# Mutating a nanobody against a DUF4377 domain-containing protein

The target is a DUF4377 domain-containing protein from Bacteroidota.

Target sequence: MIRIILSTITFLLISCNTTNKDEKTIFIGAETKPCNTGVMESQCLQVKWAKNQKDWEHFYSNIEGFKYEQGNEYELIIKEEKVENPPADGSSIKYTLIKEISKNKVANN

Starting nanobody, numbered sequentially rather than by an antibody scheme: EVQLVESGGGLVQPGGSLTLSCAASGFTVDTRPIAWYRQAPGKKRELVAGIDPSGSLVYMDSVKGRFTISRDNAKNSVYLQMNSLRAEDTAVYYCATSIIRGGELGVVWGQGTLVTVSS

Co-folded model of the target and the binder:
């Protein structure tokens, strides 16, 4: 009787921790690159949304809580909050740092 | 929602000074590029000055040395200090920032503030 109860409780507790569907992995390149932001020329983070993505993309947004340092590649877990039906003002997607998985200085010299 | 509200425009004599303010809401001013544009009657809207999250600055050639853009994170505002004003600086001044909408870059504009330099 006691062993059956313990097995049931353990099974239920593990299931609750895996439901963060808004989290994404993003890869950040070691250099920013020149980009046109629509309002001025600036420097954009370079990102990949999958490890096997071939080309870097300009990232025009901000990741709240993330402090980028030139010369480092990053793997991050971020939270993406978006508007399902964008209004006329084009509501932004908000990105928040959840976890810095890795930060590796790239040897380029 | 992302909003920008300009203030500080007015009537000023040539050689005078004005400070324009851009109060932001829905984002913090150090997380996105912010620029001042101006549009004189019958002319295209043109970039005047800009500041990005890294603190990089741009200025149009005709305002270099006379105008200064700055950012105050505590007030969530961007300023344009305009000195040595000339009749050619008469325009509606707009504050602008970028947004991503449907995967495309867009621009959010304020309503504008009128600067009149009267000789």
């Amino acid at each position: 009787m006691i062993r059956i109860i313990l097995s049931t409780i353990t099974f239920l507790l593990i299931s609750c921790n895996t439901t963060n569907k808004d989290e994404k992995t993003i890869f950040i390149g070691a250099e920013t690159k020149p980009c046109n932001t629509g309002v001025m020329e600036s420097q954009c983070l370079q990102v990949k949304w999958a490890k096997n993505q071939k080309d870097w993309e300009h990232f025009y947004s901000n990741i709240e809580g993330f402090k980028y340092e030139q010369g480092n590649e990053y793997e991050l877990i971020i939270k993406e909050e978006k508007v399902e039906n964008p209004p006329a003002d084009g509501s932004s997607i908000k990105y928040t740092l959840i976890k810095e998985i890795s930060k590796n200085k790239v040897a380029n010299n | 929602e992302v909003q920008l509200v300009e203030s500080g425009g007015g009537l000023v004599q040539p050689g005078g000074s004005l400070t324009l303010s851009c109060a932001a809401s829905g984002f913090t001013v150090d997380t996105r590029p912010i620029a001042w544009y101006r549009q004189a009657p019958g002319k295209k809207r043109e970039l005047v000055a800009g500041i990005d999250p890294s603190g990089s600055l741009v200025y149009m050639d005709s305002v270099k040395g006379r105008f200064t853009i700055s950012r105050d994170n505590a007030k969530n505002s961007v300023y344009l200090q305009m000195n040595s004003l000339r009749a050619e600086d008469t325009a509606v001044y707009y504050c602008a920032t970028s947004i991503i909408r449907g995967g495309e870059l867009g621009v959010v504009w304020g309503q504008g503030t009128l600067v009149t330099v009267s000789s």

Every structure and binding outcome here is computed, and none is measured.

## Round 1: P33I/S56E

P33I/S56E is predicted to weaken binding, so the starting design remains the incumbent. Binder P33, in CDR1, nestles against target T37, V39 and M40, while S56 in CDR2 only grazes M40. The variant cannot be placed reliably on the target, so its contacts are unknown. Isoleucine may crowd a snug site, or glutamate's charge may sit poorly beside the nonpolar methionine.

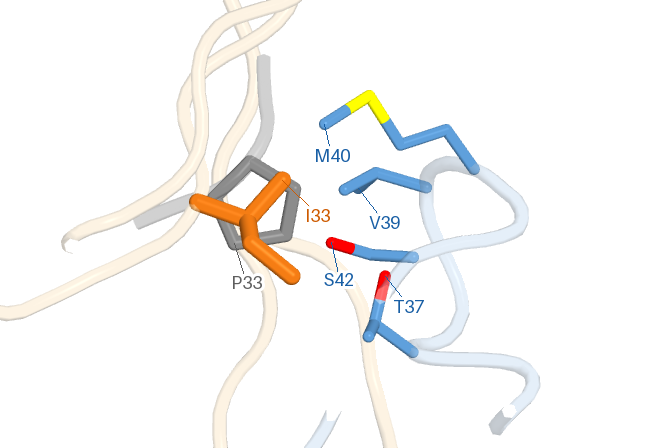
P33I beside target T37, V39, M40 and S42, with the old side chain gray, the new one orange and the target's residues blue. The close-ups each come from a single predicted structure, whose polar contacts are dashed; the text counts only contacts that most of the models share.

## Round 2: A96K/T97L

With A96K/T97L, the modelled interface deteriorates, and the pair is dropped. Both original residues lie at the base of CDR3, in faint contact with target V39. No dependable pose emerges for the variant. Burying a charged lysine near valine could be costly, although the leucine may also contribute.

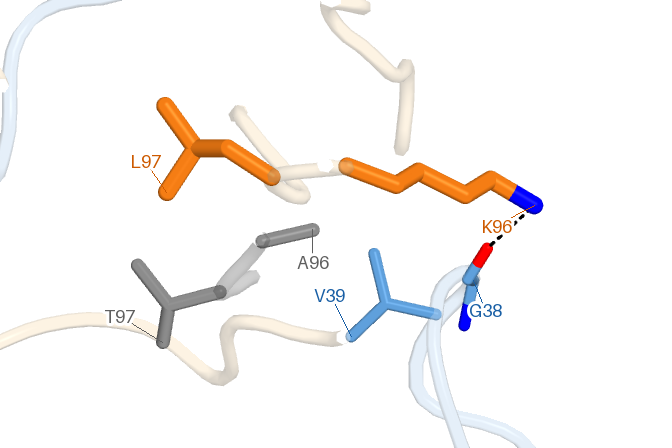
A96K/T97L near target G38 and V39.

## Round 3: G50Y/R101Y

G50Y/R101Y is predicted to diminish binding sharply and is discarded. In the incumbent, CDR2's G50 lightly touches target M40, and CDR3's R101 hydrogen-bonds to the backbone of target A88. The variant's placement is uncertain. A ring may not fit where glycine had no side chain, and replacing the arginine may sacrifice its hydrogen bond.

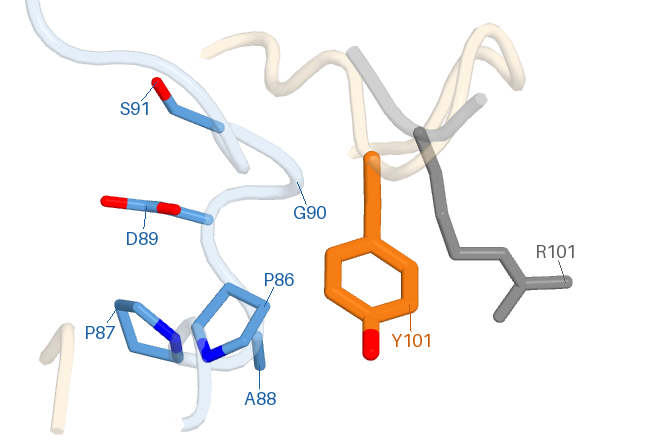
R101Y beside the target loop from P86 to S91.

## Round 4: I34V/G50V

The modelled interface deteriorates badly with I34V/G50V, and the incumbent stays. Binder I34, in CDR1, and G50 both skim target M40, but the variant has no trustworthy pose. I34V removes just one carbon, whereas G50V adds a branched side chain and restricts the backbone, making it the likelier source of trouble.

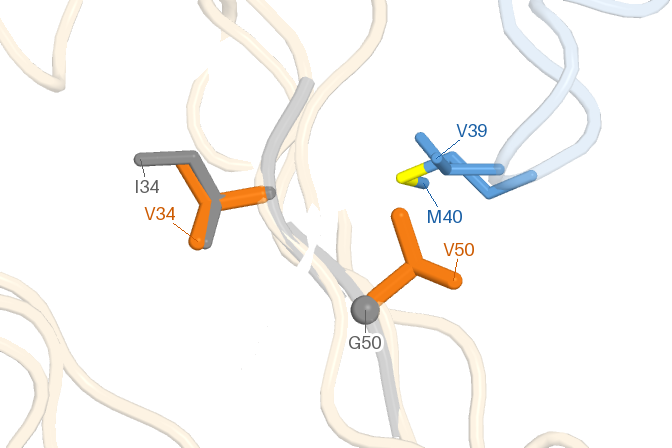
I34V/G50V laid onto the earlier design's pose, with target V39 and M40.

## Round 5: G50R/L105Y

G50R/L105Y is predicted to weaken binding greatly and is not kept. CDR3's L105 originally rests against target T37 and Y60; where the tyrosine would sit is unresolved. Aromatic, branched and charged replacements for binder G50 have now all accompanied large losses. None is tested alone, but together they suggest that the space beside target M40 must stay open.

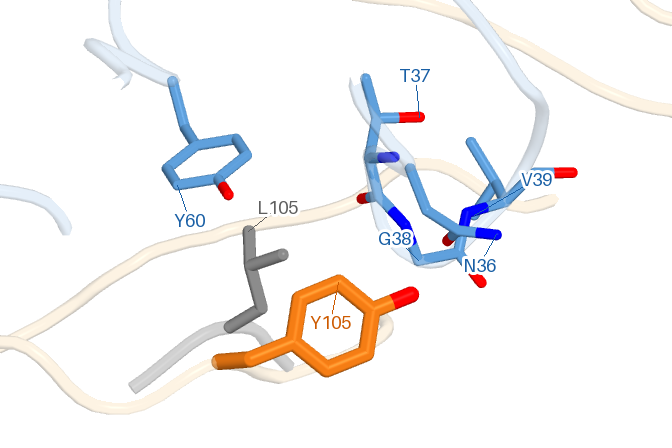
L105Y laid onto the earlier design's pose, with target N36 to V39 and Y60.

## Round 6: I34V/I99T

I34V/I99T leaves predicted binding about the same, so the incumbent holds. Binder V34 keeps isoleucine's light touch on target M40. In CDR3, I99 brushes target D89 and S92, while T99 brushes only S92. Such marginal contacts seem to matter little, and the tolerance of I34V here points again to G50V in round 4.

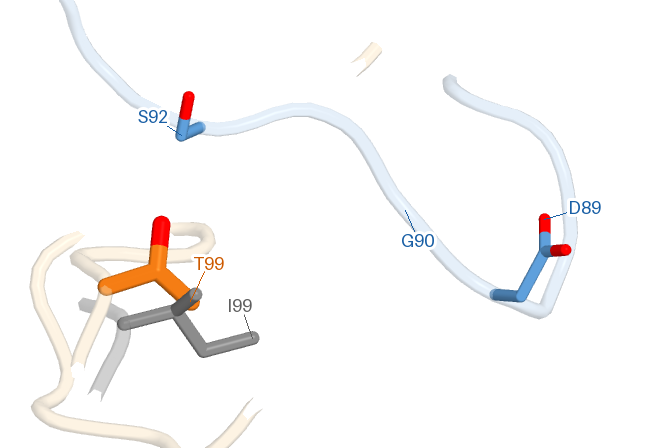
I99T near target D89, G90 and S92.

## Round 7: V58M/V107N

V58M/V107N is predicted to diminish binding and is set aside. CDR2's V58 lies against target M40, and CDR3's V107 covers target G38 and V39. The variant yields no reliable arrangement to compare. Polar asparagine is plausibly a poor cover for this nonpolar patch, though the longer methionine could also crowd M40.

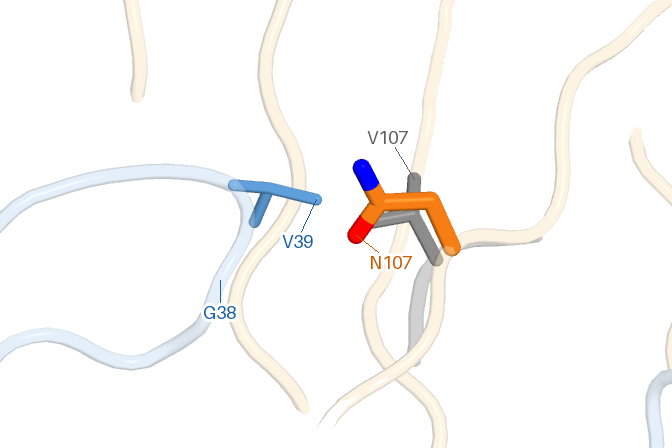
V107N beside target G38 and V39.

## Round 8: R32K/I51V

The modelled interface is no better or worse with R32K/I51V, and neither mutation is retained. CDR1's R32 just reaches target S92, whereas K32 has no consistent partner. In CDR2, V51 grazes target M40 as I51 does.

Elsewhere, binder D52 gains a hydrogen bond to the backbone of target Q43. Binder I100 gains packing against target S61 and a hydrogen bond from its own backbone to target S91. Extra contacts evidently need not add up to stronger predicted binding.

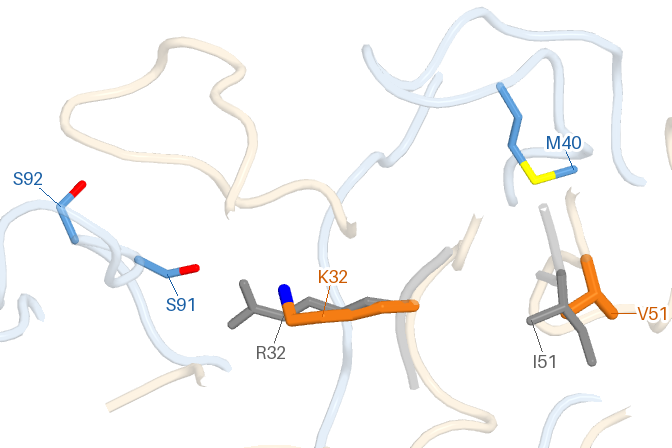
R32K/I51V with target M40, S91 and S92.

## Round 9: R32L/I99V

Predicted binding holds level with R32L/I99V, leaving the incumbent in place. Binder L32 loses arginine's faint contact with target S92. Binder V99 settles against target G90 instead of skimming D89 and S92, and neighboring binder S98 gains packing on target V39. In this pairing, making position 32 nonpolar brings no evident benefit.

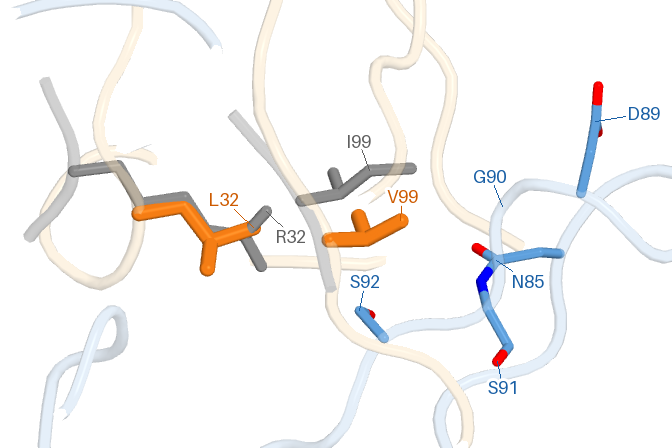
R32L/I99V near target N85 and D89 to S92.

## Round 10: L57I/I99V

L57I/I99V makes no appreciable difference to predicted binding and is not carried forward. Neither leucine nor isoleucine at CDR2 position 57 steadily engages the target, and binder V99 this time only brushes target D89. Its packing on G90 does not recur, suggesting that contact is incidental.

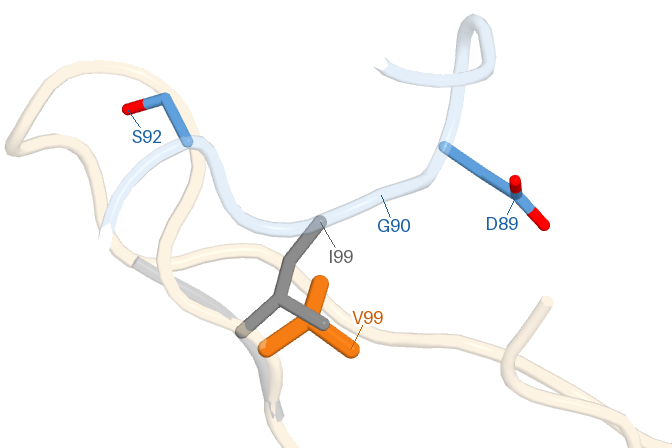
I99V with target D89, G90 and S92.

## Round 11: P33V/A96V

With P33V/A96V, predicted binding is essentially unchanged, and the incumbent remains. Binder V33 preserves proline's contacts with target T37, V39 and M40, while V96 meets V39 more fully than alanine does. However, binder A35 loses its packing on V39, and binder D52 loses its packing on target M40 and S42. The gains and losses may cancel.

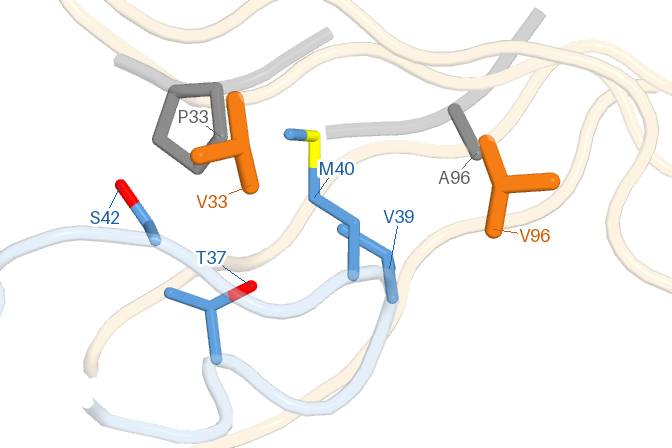
P33V/A96V beside target T37, V39, M40 and S42.

## Round 12: R32M/P33A

R32M/P33A is predicted to strengthen binding greatly and becomes the incumbent. Where binder R32 merely grazed target S92, M32 rests against target S61. The smaller binder A33 keeps target T37 and M40 but releases V39.

The pose also shifts. The backbones of binder G26 and T31 gain hydrogen bonds to target S92 and S61, respectively. Binder P53 now leans on S61 too, while D52 gives up packing on target S42. Removing proline's ring may let CDR1 settle differently, with flexible methionine fitting the new arrangement, but the credit belongs to the pair.

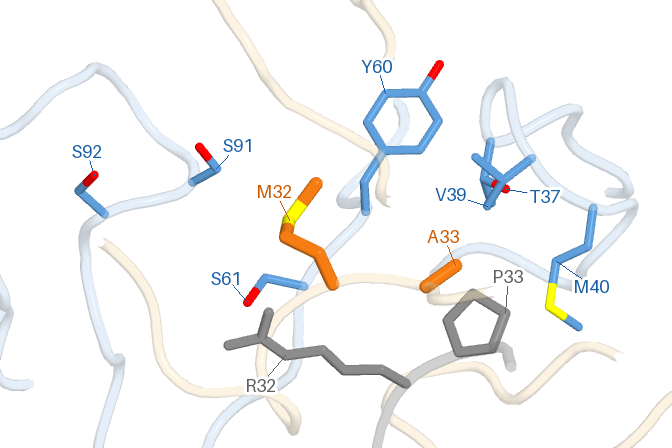
R32M/P33A with target T37, V39, M40, Y60, S61, S91 and S92.

## Round 13: F27Y/T28P

Against the new incumbent, F27Y/T28P is predicted to weaken binding severely and is rejected. In CDR1, F27 lightly touches target V83 and S92, and T28 skims V83. These slight contacts do not explain so large a loss, and the variant has no credible pose. Either the added hydroxyl or proline's rigid backbone might disturb the loop's shape.

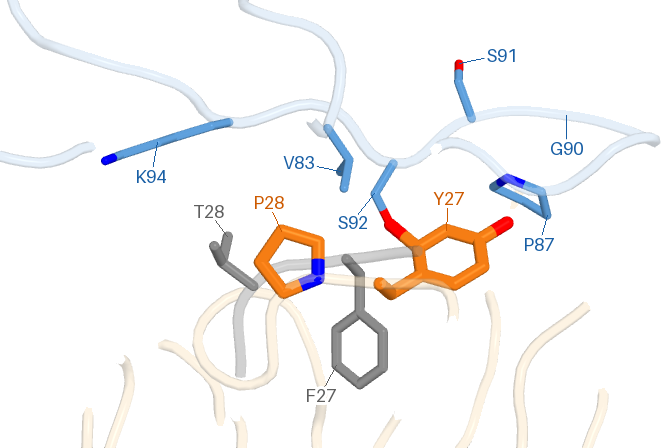
F27Y/T28P near target V83, P87, G90 to S92 and K94.

## Round 14: M32R/S98N

The modelled interface deteriorates markedly with M32R/S98N, so the incumbent stands. The restored binder R32 leaves target S61 to lie against S91 and hydrogen-bond to its backbone. In CDR3, N98 keeps serine's hydrogen bond to the backbone of target T37, while binder L105 trades target Y60 for G38.

Withdrawal from Y60 and S61 may cost more than the new bond repays. This fits a useful role for M32, though the larger asparagine could share the blame.

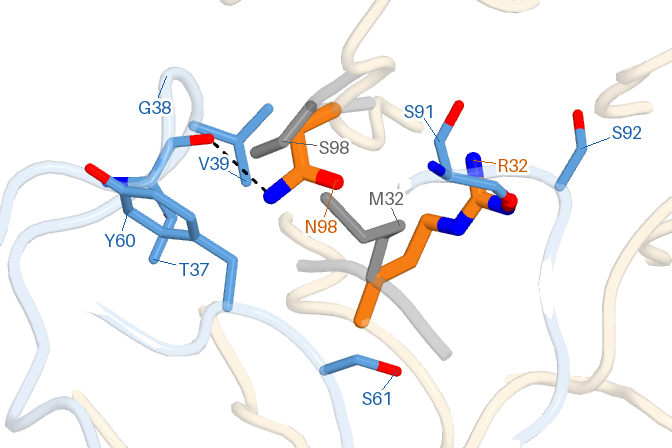
M32R/S98N with target T37 to V39, Y60, S61, S91 and S92.

## Round 15: T28R/V107K

T28R/V107K is predicted to diminish binding steeply and is dropped. Binder T28 has only a glancing contact with target V83, whereas V107 sits against target G38 and V39. The variant cannot be positioned with confidence. As in round 7, a polar replacement at 107 accompanies a loss, suggesting a need for nonpolar packing there, although neither round isolates it.

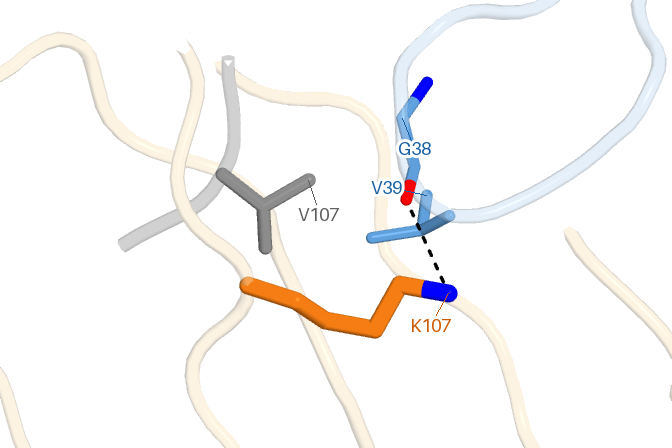
V107K beside target G38 and V39.

## Round 16: T31M/S98T

T31M/S98T is predicted to boost binding, and both mutations join the incumbent. Binder M31 retains the backbone hydrogen bond to target S61 and adds packing against target V83, S92, I93 and K94. Methionine's long, flexible side chain can reach nonpolar surfaces beyond threonine's range.

Binder T98 preserves the bond to the backbone of target T37, and its extra methyl group might steady CDR3. The new contacts belong to M31, but either mutation could supply the gain.

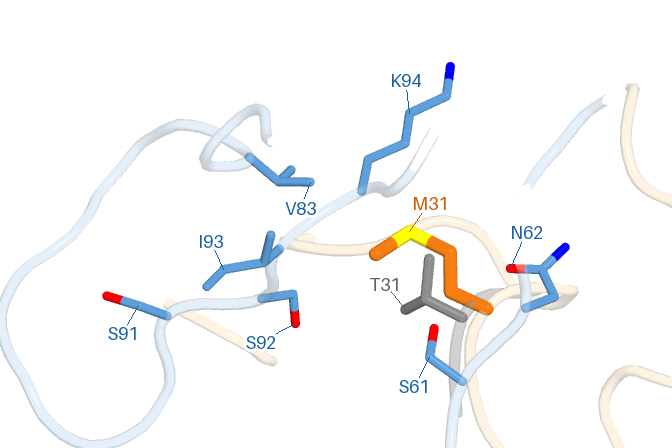
T31M with target S61, N62, V83 and S91 to K94.

## Round 17: T28P/M31I

T28P/M31I leaves predicted binding roughly where it is and is not adopted. Binder T28 has no steady target contact in this incumbent, while P28 rests on target V83. Binder I31 keeps the backbone bond to target S61 but loses methionine's packing on V83 and S92 to K94. Proline may compensate, or that packing may matter less than it appears to.

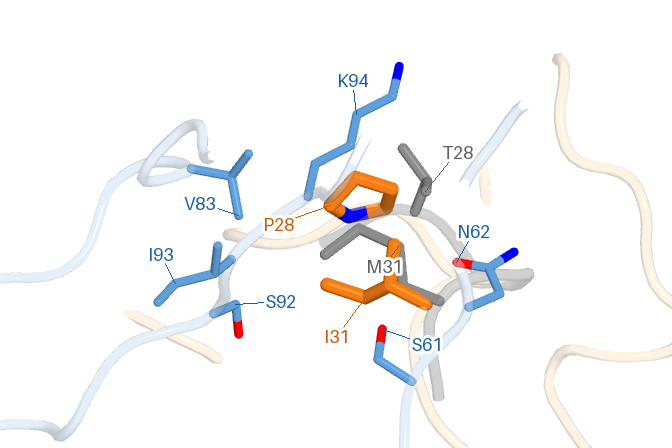
T28P/M31I with target S61, N62, V83 and S92 to K94.

## Round 18: T28P/I34V

The modelled interface neither improves nor deteriorates with T28P/I34V, so the incumbent is kept. Unlike T28, binder P28 brushes target V83 and K94, but binder M31 loses its packing on V83. Binder V34 skims target V39 and M40 just as I34 does. Proline is again tolerated at 28, which casts suspicion on F27Y in round 13, albeit in a different background.

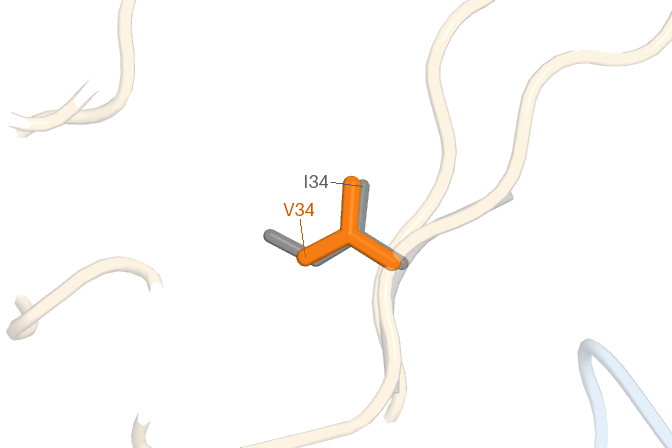
I34V, with no target residue close enough to be drawn.

## The design carrying T31M/R32M/P33A/S98T

The best design is the incumbent from round 16, which combines R32M/P33A with T31M/S98T. It is predicted to bind far more strongly than the starting nanobody, and its interface is modelled with confidence.

Final sequence: EVQLVESGGGLVQPGGSLTLSCAASGFTVDMMAIAWYRQAPGKKRELVAGIDPSGSLVYMDSVKGRFTISRDNAKNSVYLQMNSLRAEDTAVYYCATTIIRGGELGVVWGQGTLVTVSS

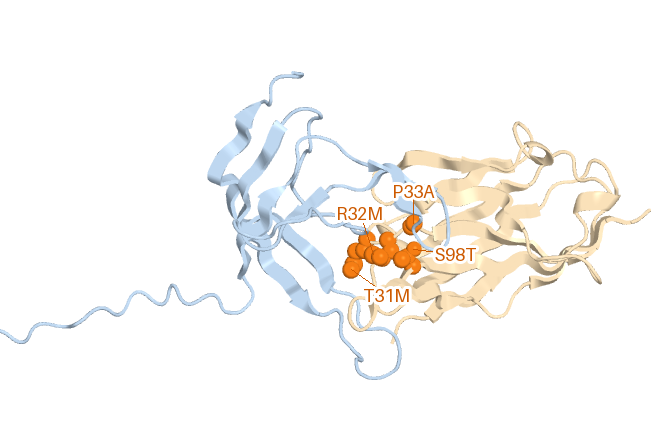
The whole final complex, with the target pale blue, the binder pale orange and the side chains of T31M/R32M/P33A/S98T as orange spheres.

## What this target wants from a binder

The predictions favor a close, mostly nonpolar fit around the target loop from T37 to M40. Binder A33, A35, V58 and V107 line this site with compact side chains, while I100 and L105 supply aliphatic packing against target Y60. Polar groups serve where they have partners: binder framework Y37 hydrogen-bonds to the backbone of target V39, binder T98 to the backbone of target T37, and binder D52 to target S42. Binder A35, Y37, D52 and I100 are never mutated, so their roles rest on the modelled contacts alone.

In CDR1, the predictions favor methionine at 32 paired with alanine at 33, which places M32 against target Y60 and S61. Methionine at 31 is favored together with threonine at 98, though isoleucine at 31 does about as well alongside P28. Both keep the backbone bond to target S61.

The predictions argue most consistently against any side chain at binder position 50 and against polar or charged residues at 107. Isoleucine at 33, lysine at 96, tyrosine at 27 and M32R/S98N also look risky, with the caution that every mutation is tested as part of a pair. Conservative changes at binder positions 34, 51, 57 and 99 appear tolerated but offer no predicted gain.